The starting design is a helical minibinder of 70 residues, modelled against a PadR family DNA-binding transcriptional regulator from Oceanotoga.

Target sequence: MKRCNNVLKGKGWLMSAFLLLIIAEKPIHGYNIGKKLGEFGINLKGVSNKGRIYTFLSSYEEEGYIESNWDTQYSPPRKIYNITQKGLEYLNSIEEEIVIMKDYLDHFSDRLANIKNRQG

Starting binder sequence: SKEMEEFMEYNERLFAAAQNSISEEEKQSVKDVIAQLREAYAAGDKESMEVYFEQLVTLEYKMEKALAAQ

Structure prediction before any mutation:
């Protein structure tokens, strides 16, 4: 049975979820991941925030969710990341957490809508 | 930028603490990548900086994990 008490996920967790999704969509260089995050409204600035991308990638590779290869078309060579089968299975657990989060957000929106519809 | 300089300095201190907890291959990689990042930074070579920044974050992760395991 899944955990009954849910804790709201922070922006870091959400970013890490989109990182894995982006890699699952197609192989990608670490360099390009920042731009793809922007498509979801996640815009990172500064050395520390860019470093978070690579820290998550390192953690995901250690867990076996992604793997990397060197793309030697570049000088210096650049890493290209691929999702693994284990990573695809992990996305299923991420989806479950996303569903829970959407329920919380829907509940907030419903209560706000009720407030806006009241006469006072 | 100051953030990049602080990042490089942090990793030099981290290496001093972690060098006996990682492989000889990893030690050499850390030295090389820090030197290459510093060279790219001094030259203003933004593309090389991004590549070596990614590599150093990967090594930083390994160094911190190695220290935490002691």
């Amino acid at each position: 049975m899944k955990r009954c008490n849910n804790v709201l996920k922070g922006k870091g967790w959400l970013m890490s979820a989109f990182l894995l999704l982006i890699i699952a969509e197609k192989p990608i260089h670490g360099y390009n991941i920042g731009k793809k995050l922007g498509e979801f409204g996640i815009n990172l600035k500064g050395v520390s925030n860019k470093g978070r991308i690579y820290t998550f990638l390192s953690s995901y590779e250690e867990e076996g969710y992604i793997e990397s290869n060197w793309d030697t078309q570049y000088s210096p060579p650049r890493k290209i990341y691929n999702i693994t089968q284990k990573g695809l299975e992990y996305l299923n657990s991420i989806e479950e957490e996303i569903v829970i989060m959407k329920d919380y957000l829907d509940h907030f929106s419903d209560r706000l809508a009720n407030i806006k519809n009241r006469q006072g | 930028s100051k953030e990049m300089e602080e990042f490089m300095e942090y990793n030099e201190r981290l290496f001093a603490a972690a060098q006996n907890s990682i492989s000889e291959e990893e030690k050499q990689s850390v030295k090389d990548v820090i030197a290459q990042l510093r060279e790219a930074y001094a030259a203003g070579d933004k593309e090389s900086m991004e590549v070596y920044f990614e590599q150093l974050v990967t090594l930083e992760y390994k160094m911190e994990k190695a220290l935490a395991a002691q």

The binder meets the target mainly through helix 3. In the middle of that helix, binder F53 lies against target V47, K50, G51 and Y54, while binder E54 rests on target Y54 and hydrogen-bonds to target Y81. Toward one end, binder E47 and E50 form salt bridges with target R78 and K50, respectively, and binder V51 and Y52 meet P76 in a target loop. Toward the other, binder Y61 and K65 engage target E62. Binder helix 1 adds E3, M4 and F7, gathered around target V47.

All structures and outcomes here are computed rather than measured, with each change judged by how a predicted interface responds. Every replacement is made in the binder, and each trial is compared with the working design, the best one so far.

## Trial 1: F7Y

What happens when F7, in binder helix 1, gains a hydroxyl through F7Y? The replacement is predicted to be neutral. The phenylalanine leans on target V47, whereas the tyrosine makes no lasting contact with the target. That ring contact therefore seems dispensable in this setting. The working design keeps F7.

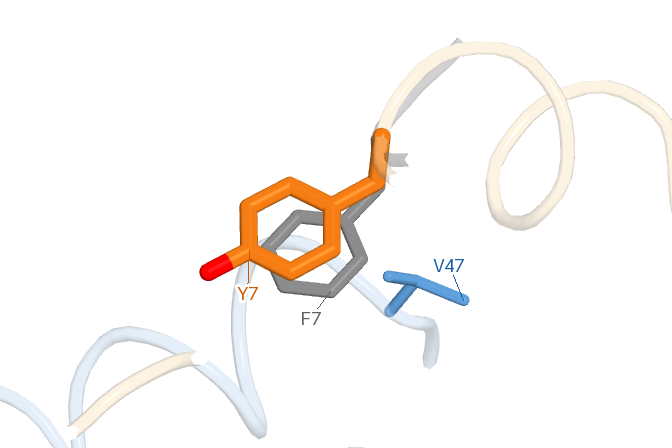
F7Y beside target V47, with the old side chain in gray, the new one in orange and the target's residues in blue. These views use one predicted model apiece and draw its polar contacts as dashes; the text counts only contacts that most of the models share.

## Trial 2: N11G

How does the complex respond to N11G, which removes a side chain from binder helix 1? Predicted affinity rises. Neither asparagine nor glycine holds a contact with the target, and elsewhere binder V57 loses its touch on target T55. These contacts do not explain the gain. Glycine usually makes a helix less stable, so the result is no general recipe, but N11G enters the working design.

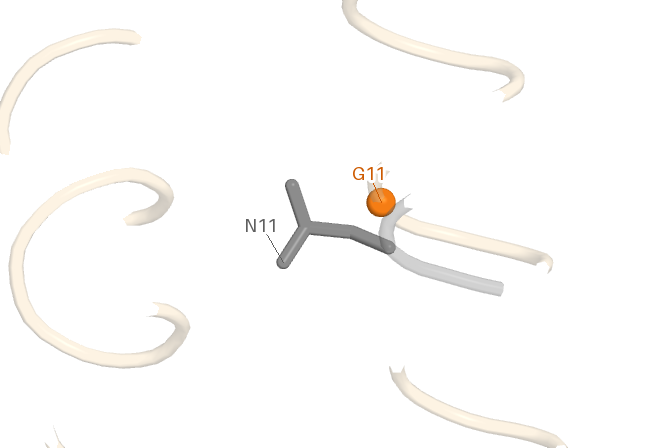
N11G, with no target residue near enough to be drawn.

## Trial 3: V51T

What follows from V51T in binder helix 3? The variant is a poorer predicted binder. Valine touches both P76 and R78 of the target, while threonine reaches only P76. The two side chains have similar shapes, but threonine trades a methyl group for a hydroxyl. Reduced nonpolar contact may be the cost in this particular design, though that need not hold in other surroundings. V51 stays.

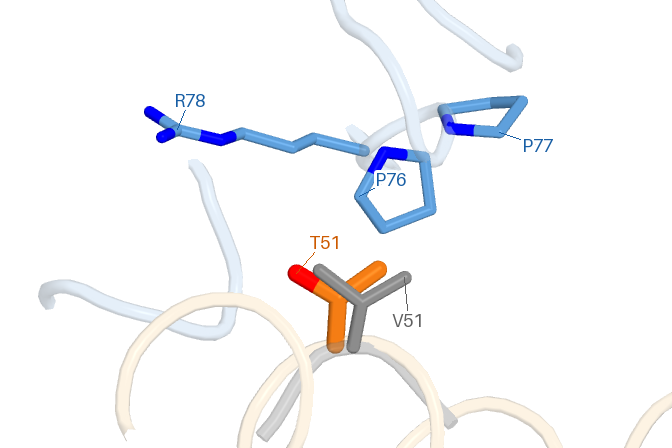
V51T next to target P76, P77 and R78.

## Trial 4: E54L

What does E54L do in the middle of binder helix 3? It is predicted to be strongly deleterious, and the variant cannot be placed on the target with any confidence. In the working design, the glutamate lies along target Y54 and hydrogen-bonds to target Y81. Leucine offers nonpolar surface but cannot accept a hydrogen bond, which suggests that the link to Y81 helps fix the binder in place. E54 is retained.

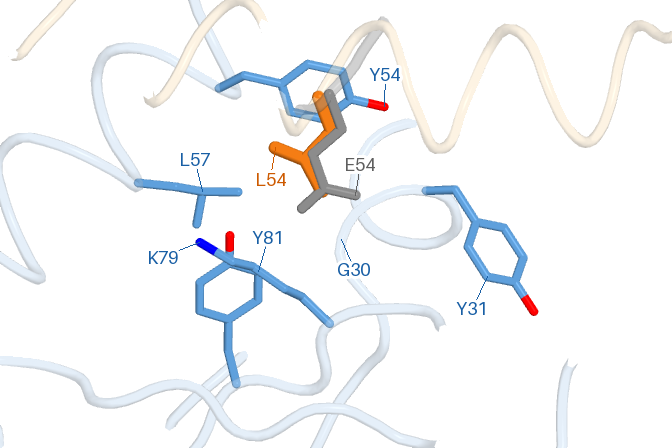
E54L among target residues including Y31, Y54, K79 and Y81.

## Trial 5: F15Y

How does F15Y, in binder helix 1, affect the design? Predicted affinity is essentially unchanged. Neither ring is in steady contact with the target, so the added hydroxyl presumably has no partner to gain or disturb there. The working design keeps F15.

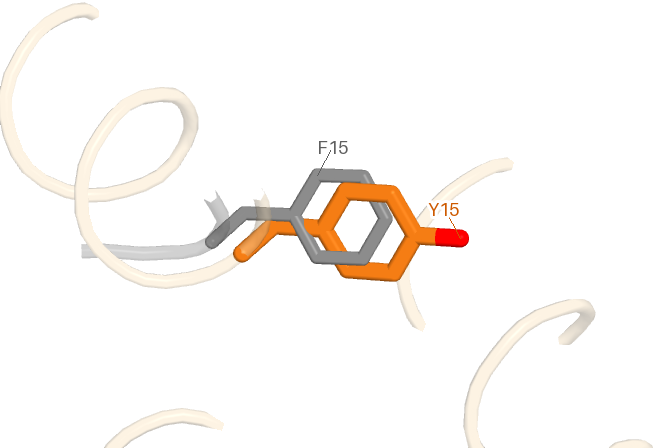
F15Y, with no target residue within drawing range.

## Trial 6: F53L/Y61W

What comes of changing two aromatic residues in binder helix 3 with F53L/Y61W? The pair is predicted to destabilize the complex. Leucine at binder position 53 keeps target V47 and Y54 but gives up K50 and G51. Tryptophan at binder position 61 still covers target T55, S58 and S59, but loses the tyrosine's contact and hydrogen bond with target E62.

New contacts from binder E50 to target K50 and from binder V57 to target T55 evidently do not compensate. Either the smaller leucine or the missing phenolic hydroxyl could be responsible, and neither replacement is kept.

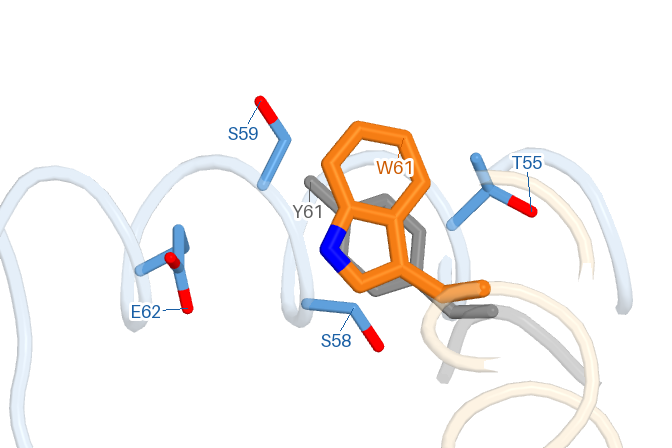
Y61W facing target T55, S58, S59 and E62.

## Trial 7: F7Y/Y52L/F53Y

How does F7Y/Y52L/F53Y fare, with replacements in binder helices 1 and 3? This variant is predicted to bind more weakly. Binder Y7 touches target V47 and S48, and binder L52 keeps the contact with target P76. Binder Y53 holds target V47, G51 and Y54 but loses K50.

Other contacts appear: binder E50 meets target K50, binder V51 meets target Y31, and binder Q55 hydrogen-bonds to the backbone of target P77. With so much gained, the contacts give no clear account of the decline, and no single replacement can be blamed. The working design is unchanged.

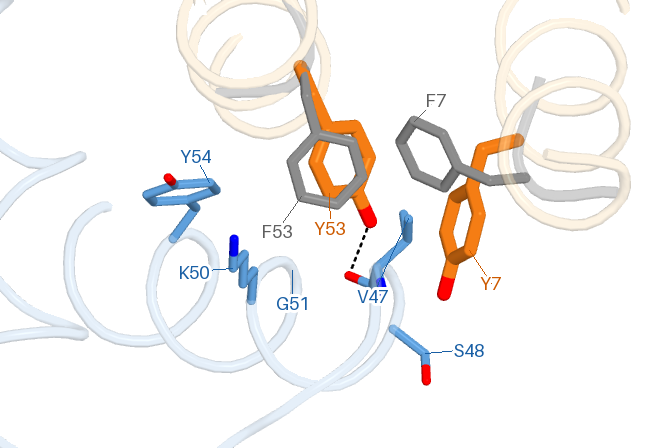
F53Y and F7Y near target V47, S48, K50, G51 and Y54.

## Trial 8: T58I/L67D

What is the effect of T58I/L67D, both in binder helix 3? The combination is predicted to be beneficial. Binder T58 only grazes target S58 and K79, whereas isoleucine settles against K79, plausibly using the hydrocarbon stretch of the lysine. Binder position 67 stays clear of the target with either residue.

Helix 1 also changes its hold. Binder E3 and M4 let go of target V47, including E3's hydrogen bond to its backbone. Binder E6 takes up contact with V47, and E3 forms a salt bridge with target K50. The isoleucine offers an appealing explanation, but it is not tested alone. Both replacements are carried forward.

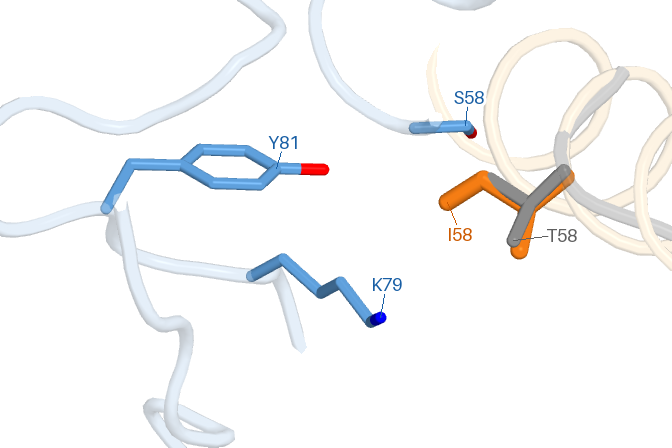
T58I alongside target S58, K79 and Y81.

## Trial 9: Y10F

What happens when Y10F removes a hydroxyl from binder helix 1? The variant is predicted to bind about as well as the working design. The tyrosine just brushes target V47, and the phenylalanine has no persistent target contact. So marginal a touch probably contributes little. Y10 remains.

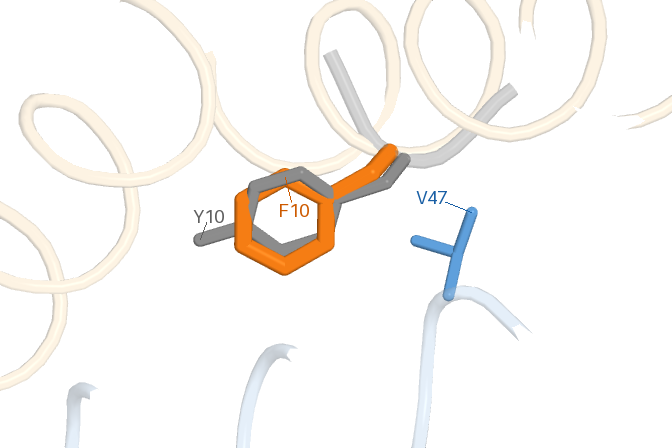
Y10F in the vicinity of target V47.

## Trial 10: E47D/F53I/E54K

How does binder helix 3 take E47D/F53I/E54K? Predicted affinity falls sharply, and no reliable bound arrangement emerges. In the working design, binder E47 forms a salt bridge with target R78 and both touches and hydrogen-bonds to target Y31. Binder F53 spans the patch from target V47 to Y54, and binder E54 bonds to target Y81.

The replacements shorten the first side chain, remove the ring of the second and reverse the charge of the third. Trial 4 suggests that losing E54 could be enough, but the shares cannot be separated. All are discarded.

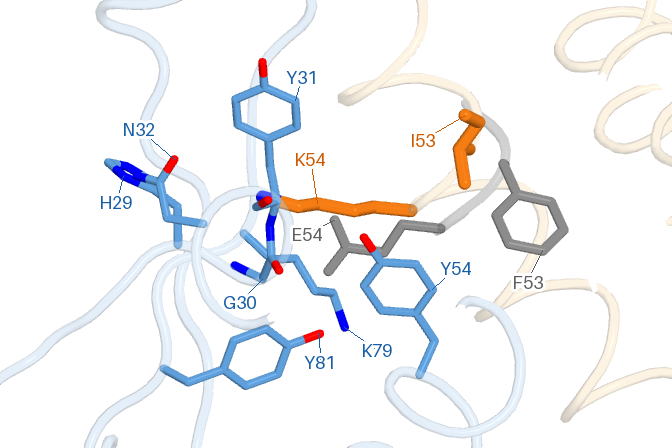
E54K and F53I, laid onto the earlier design's pose, near target residues including Y31, Y54, K79 and Y81.

## Trial 11: F7Y/K31A/V51T

What results from F7Y/K31A/V51T, which puts a replacement in each binder helix? The set is predicted to stabilize the complex. Binder Y7 now keeps the contact with target V47 and adds a hydrogen bond to target K50. Binder position 31, in helix 2, has no steady target contact before or after. Binder T51 again touches target P76 but not R78.

On earlier designs, F7Y alone was predicted to be neutral and V51T alone deleterious. The new hydrogen bond may help, as might an indirect effect of alanine, which favors helices, but neither is isolated. All three replacements join the working design.

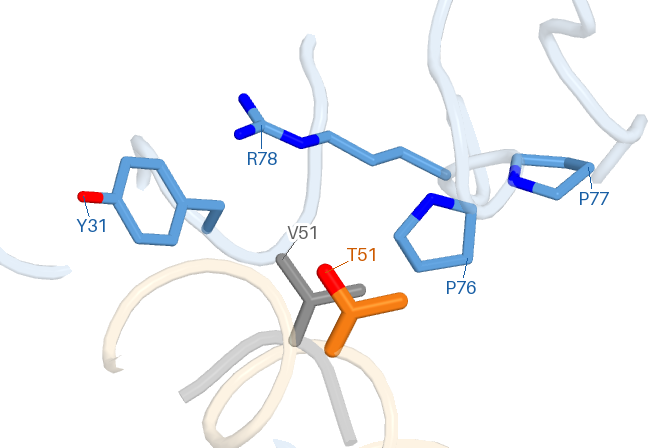
V51T with target Y31, P76, P77 and R78.

## Trial 12: F53Y

What does F53Y do by itself? It is predicted to be neutral. The tyrosine preserves the ring's contacts with target V47, K50, G51 and Y54, and adds hydrogen bonds to the backbone of V47 and G51. Elsewhere, binder E50 loses contact with target Y31. A hydroxyl must shed water to enter an interface, so its new bonds may only repay that cost. The working design keeps F53.

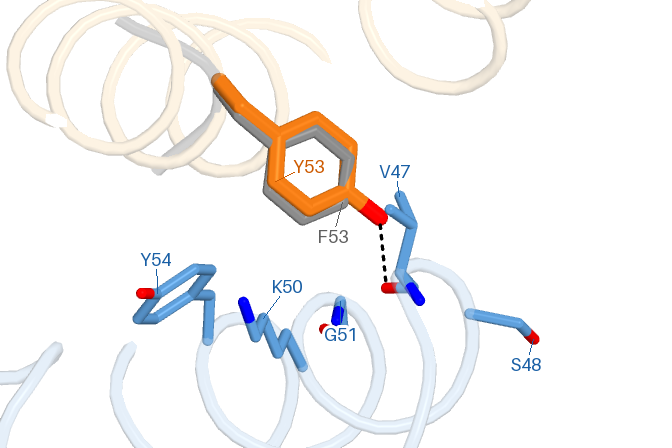
F53Y against target V47, S48, K50, G51 and Y54.

## Trial 13: T51V

What happens when T51V restores the binder's original valine? Predicted affinity holds steady. Valine touches target R78 as well as P76, and binder E47 also gains a close contact with R78. The advantage of valine in trial 3 thus appears to depend on the surrounding sequence. The result also suggests that threonine was not the source of the gain in trial 11. T51 stays in the working design.

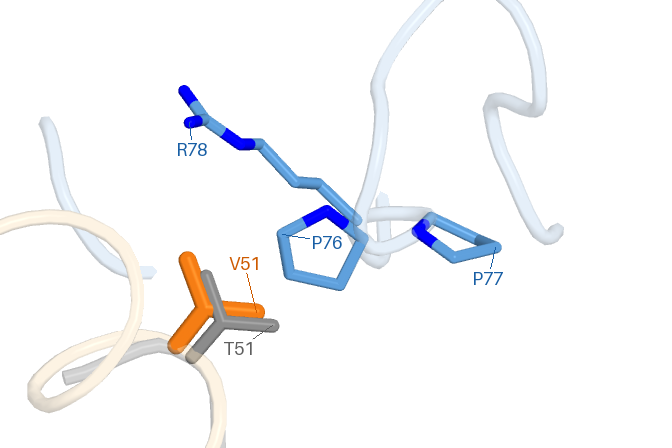
T51V beside target P76, P77 and R78.

## Trial 14: A31K/F53Y/Y61L

How does the design respond to A31K/F53Y/Y61L? The variant is a much poorer predicted binder. Binder Y61 lies across target S58, S59 and E62 and hydrogen-bonds to E62, while leucine makes only glancing contact with target Y54, T55 and S58. Binder Y53 again bonds to the backbone of target V47 and G51, and binder K31 stays away from the target. Target K50 loses its contacts with binder residues 50 and 53 and its hydrogen bond with binder Y7.

Because F53Y alone was predicted to be neutral on this same design, suspicion falls on Y61L, in keeping with the loss of E62 in trial 6. Still, A31K or the combination may contribute. None is adopted.

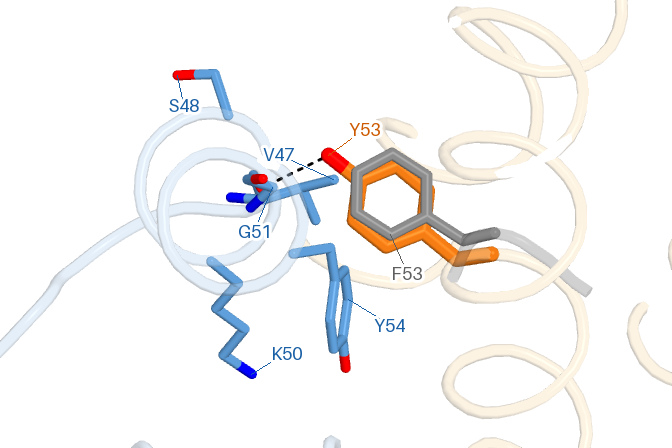
F53Y near target V47, S48, K50, G51 and Y54.

## Trial 15: E54D

What follows when E54D shortens the binder's glutamate by one methylene group? The replacement is predicted to destabilize the complex severely, leaving no dependable model of the bound state. Aspartate keeps the negative charge, so charge alone seems insufficient. Read with trial 4, this suggests that the site needs a carboxylate on a chain long enough to lie along target Y54 and reach target Y81. E54 is kept.

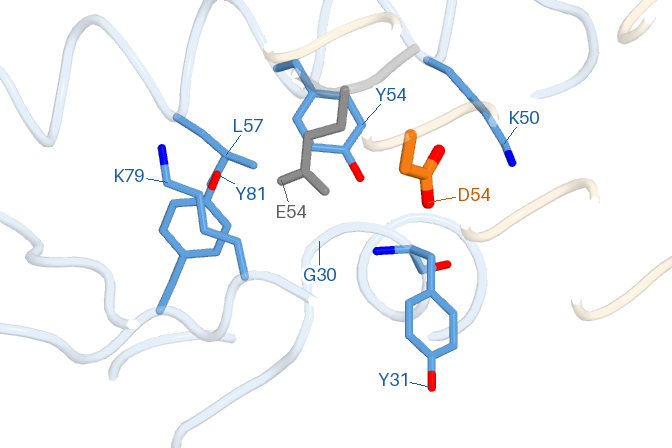
E54D among target residues including Y31, K50, Y54, K79 and Y81.

## Trial 16: Y52L

What does Y52L do on its own in binder helix 3? The variant is predicted to bind more tightly. Leucine touches target P76 just as tyrosine does, and the differences appear nearby: binder T51 now reaches target R78, and binder Q55 hydrogen-bonds to the backbone of target P77. The smaller side chain may let the helix sit closer to this loop. The same Q55 bond appeared with L52 in trial 7, where other replacements may have masked a benefit. Y52L is carried forward.

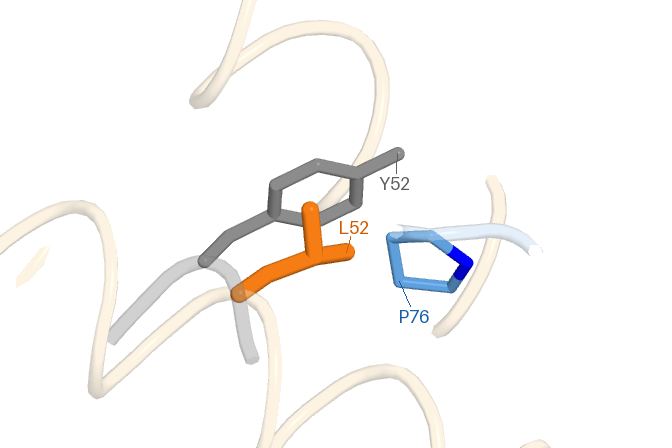
Y52L against target P76.

## The resulting design

The best design overall carries F7Y/N11G/K31A/V51T/Y52L/T58I/L67D. It is a far better predicted binder than the starting design, and its interface is modelled with confidence.

Final binder sequence: SKEMEEYMEYGERLFAAAQNSISEEEKQSVADVIAQLREAYAAGDKESMETLFEQLVILEYKMEKADAAQ

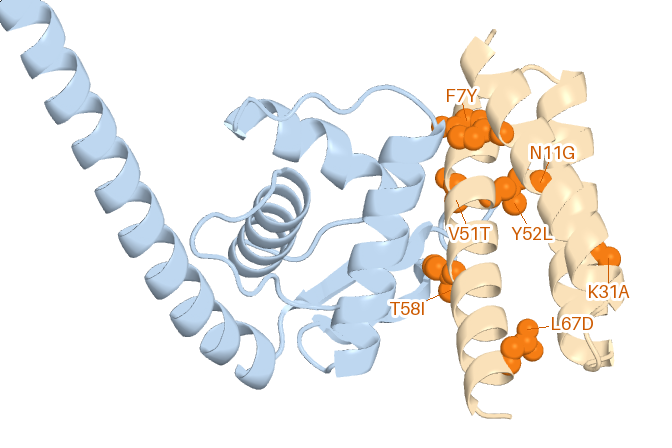
The whole final complex, with the target in pale blue, the binder in pale orange and the side chains that differ from the start as orange spheres.

## What this target wants

The predictions favor an interface carried by binder helix 3, with the clearest requirement a glutamate at position 54, lying on target Y54 and bonding to target Y81. Binder position 53 suits phenylalanine or tyrosine, whose ring can cover target V47, K50, G51 and Y54. Tyrosine at binder position 61 appears useful for bonding to target E62, although it was only changed alongside other residues.

Near target P76, the predictions favor leucine over tyrosine at binder position 52, while position 51 accepts valine or threonine in the later design. Binder I58 against target K79 and binder Y7 bonded to target K50 both arrived in beneficial combinations, without individual credit. The final model also pairs complementary charges: binder E3 and E50 with target K50, binder E47 with target R78, and binder K65 with target E62.

Above all, the predictions argue against shortening binder E54 or making it nonpolar. More tentatively, they disfavor reversing its charge, putting an aliphatic residue at position 53, or giving up the tyrosine at position 61.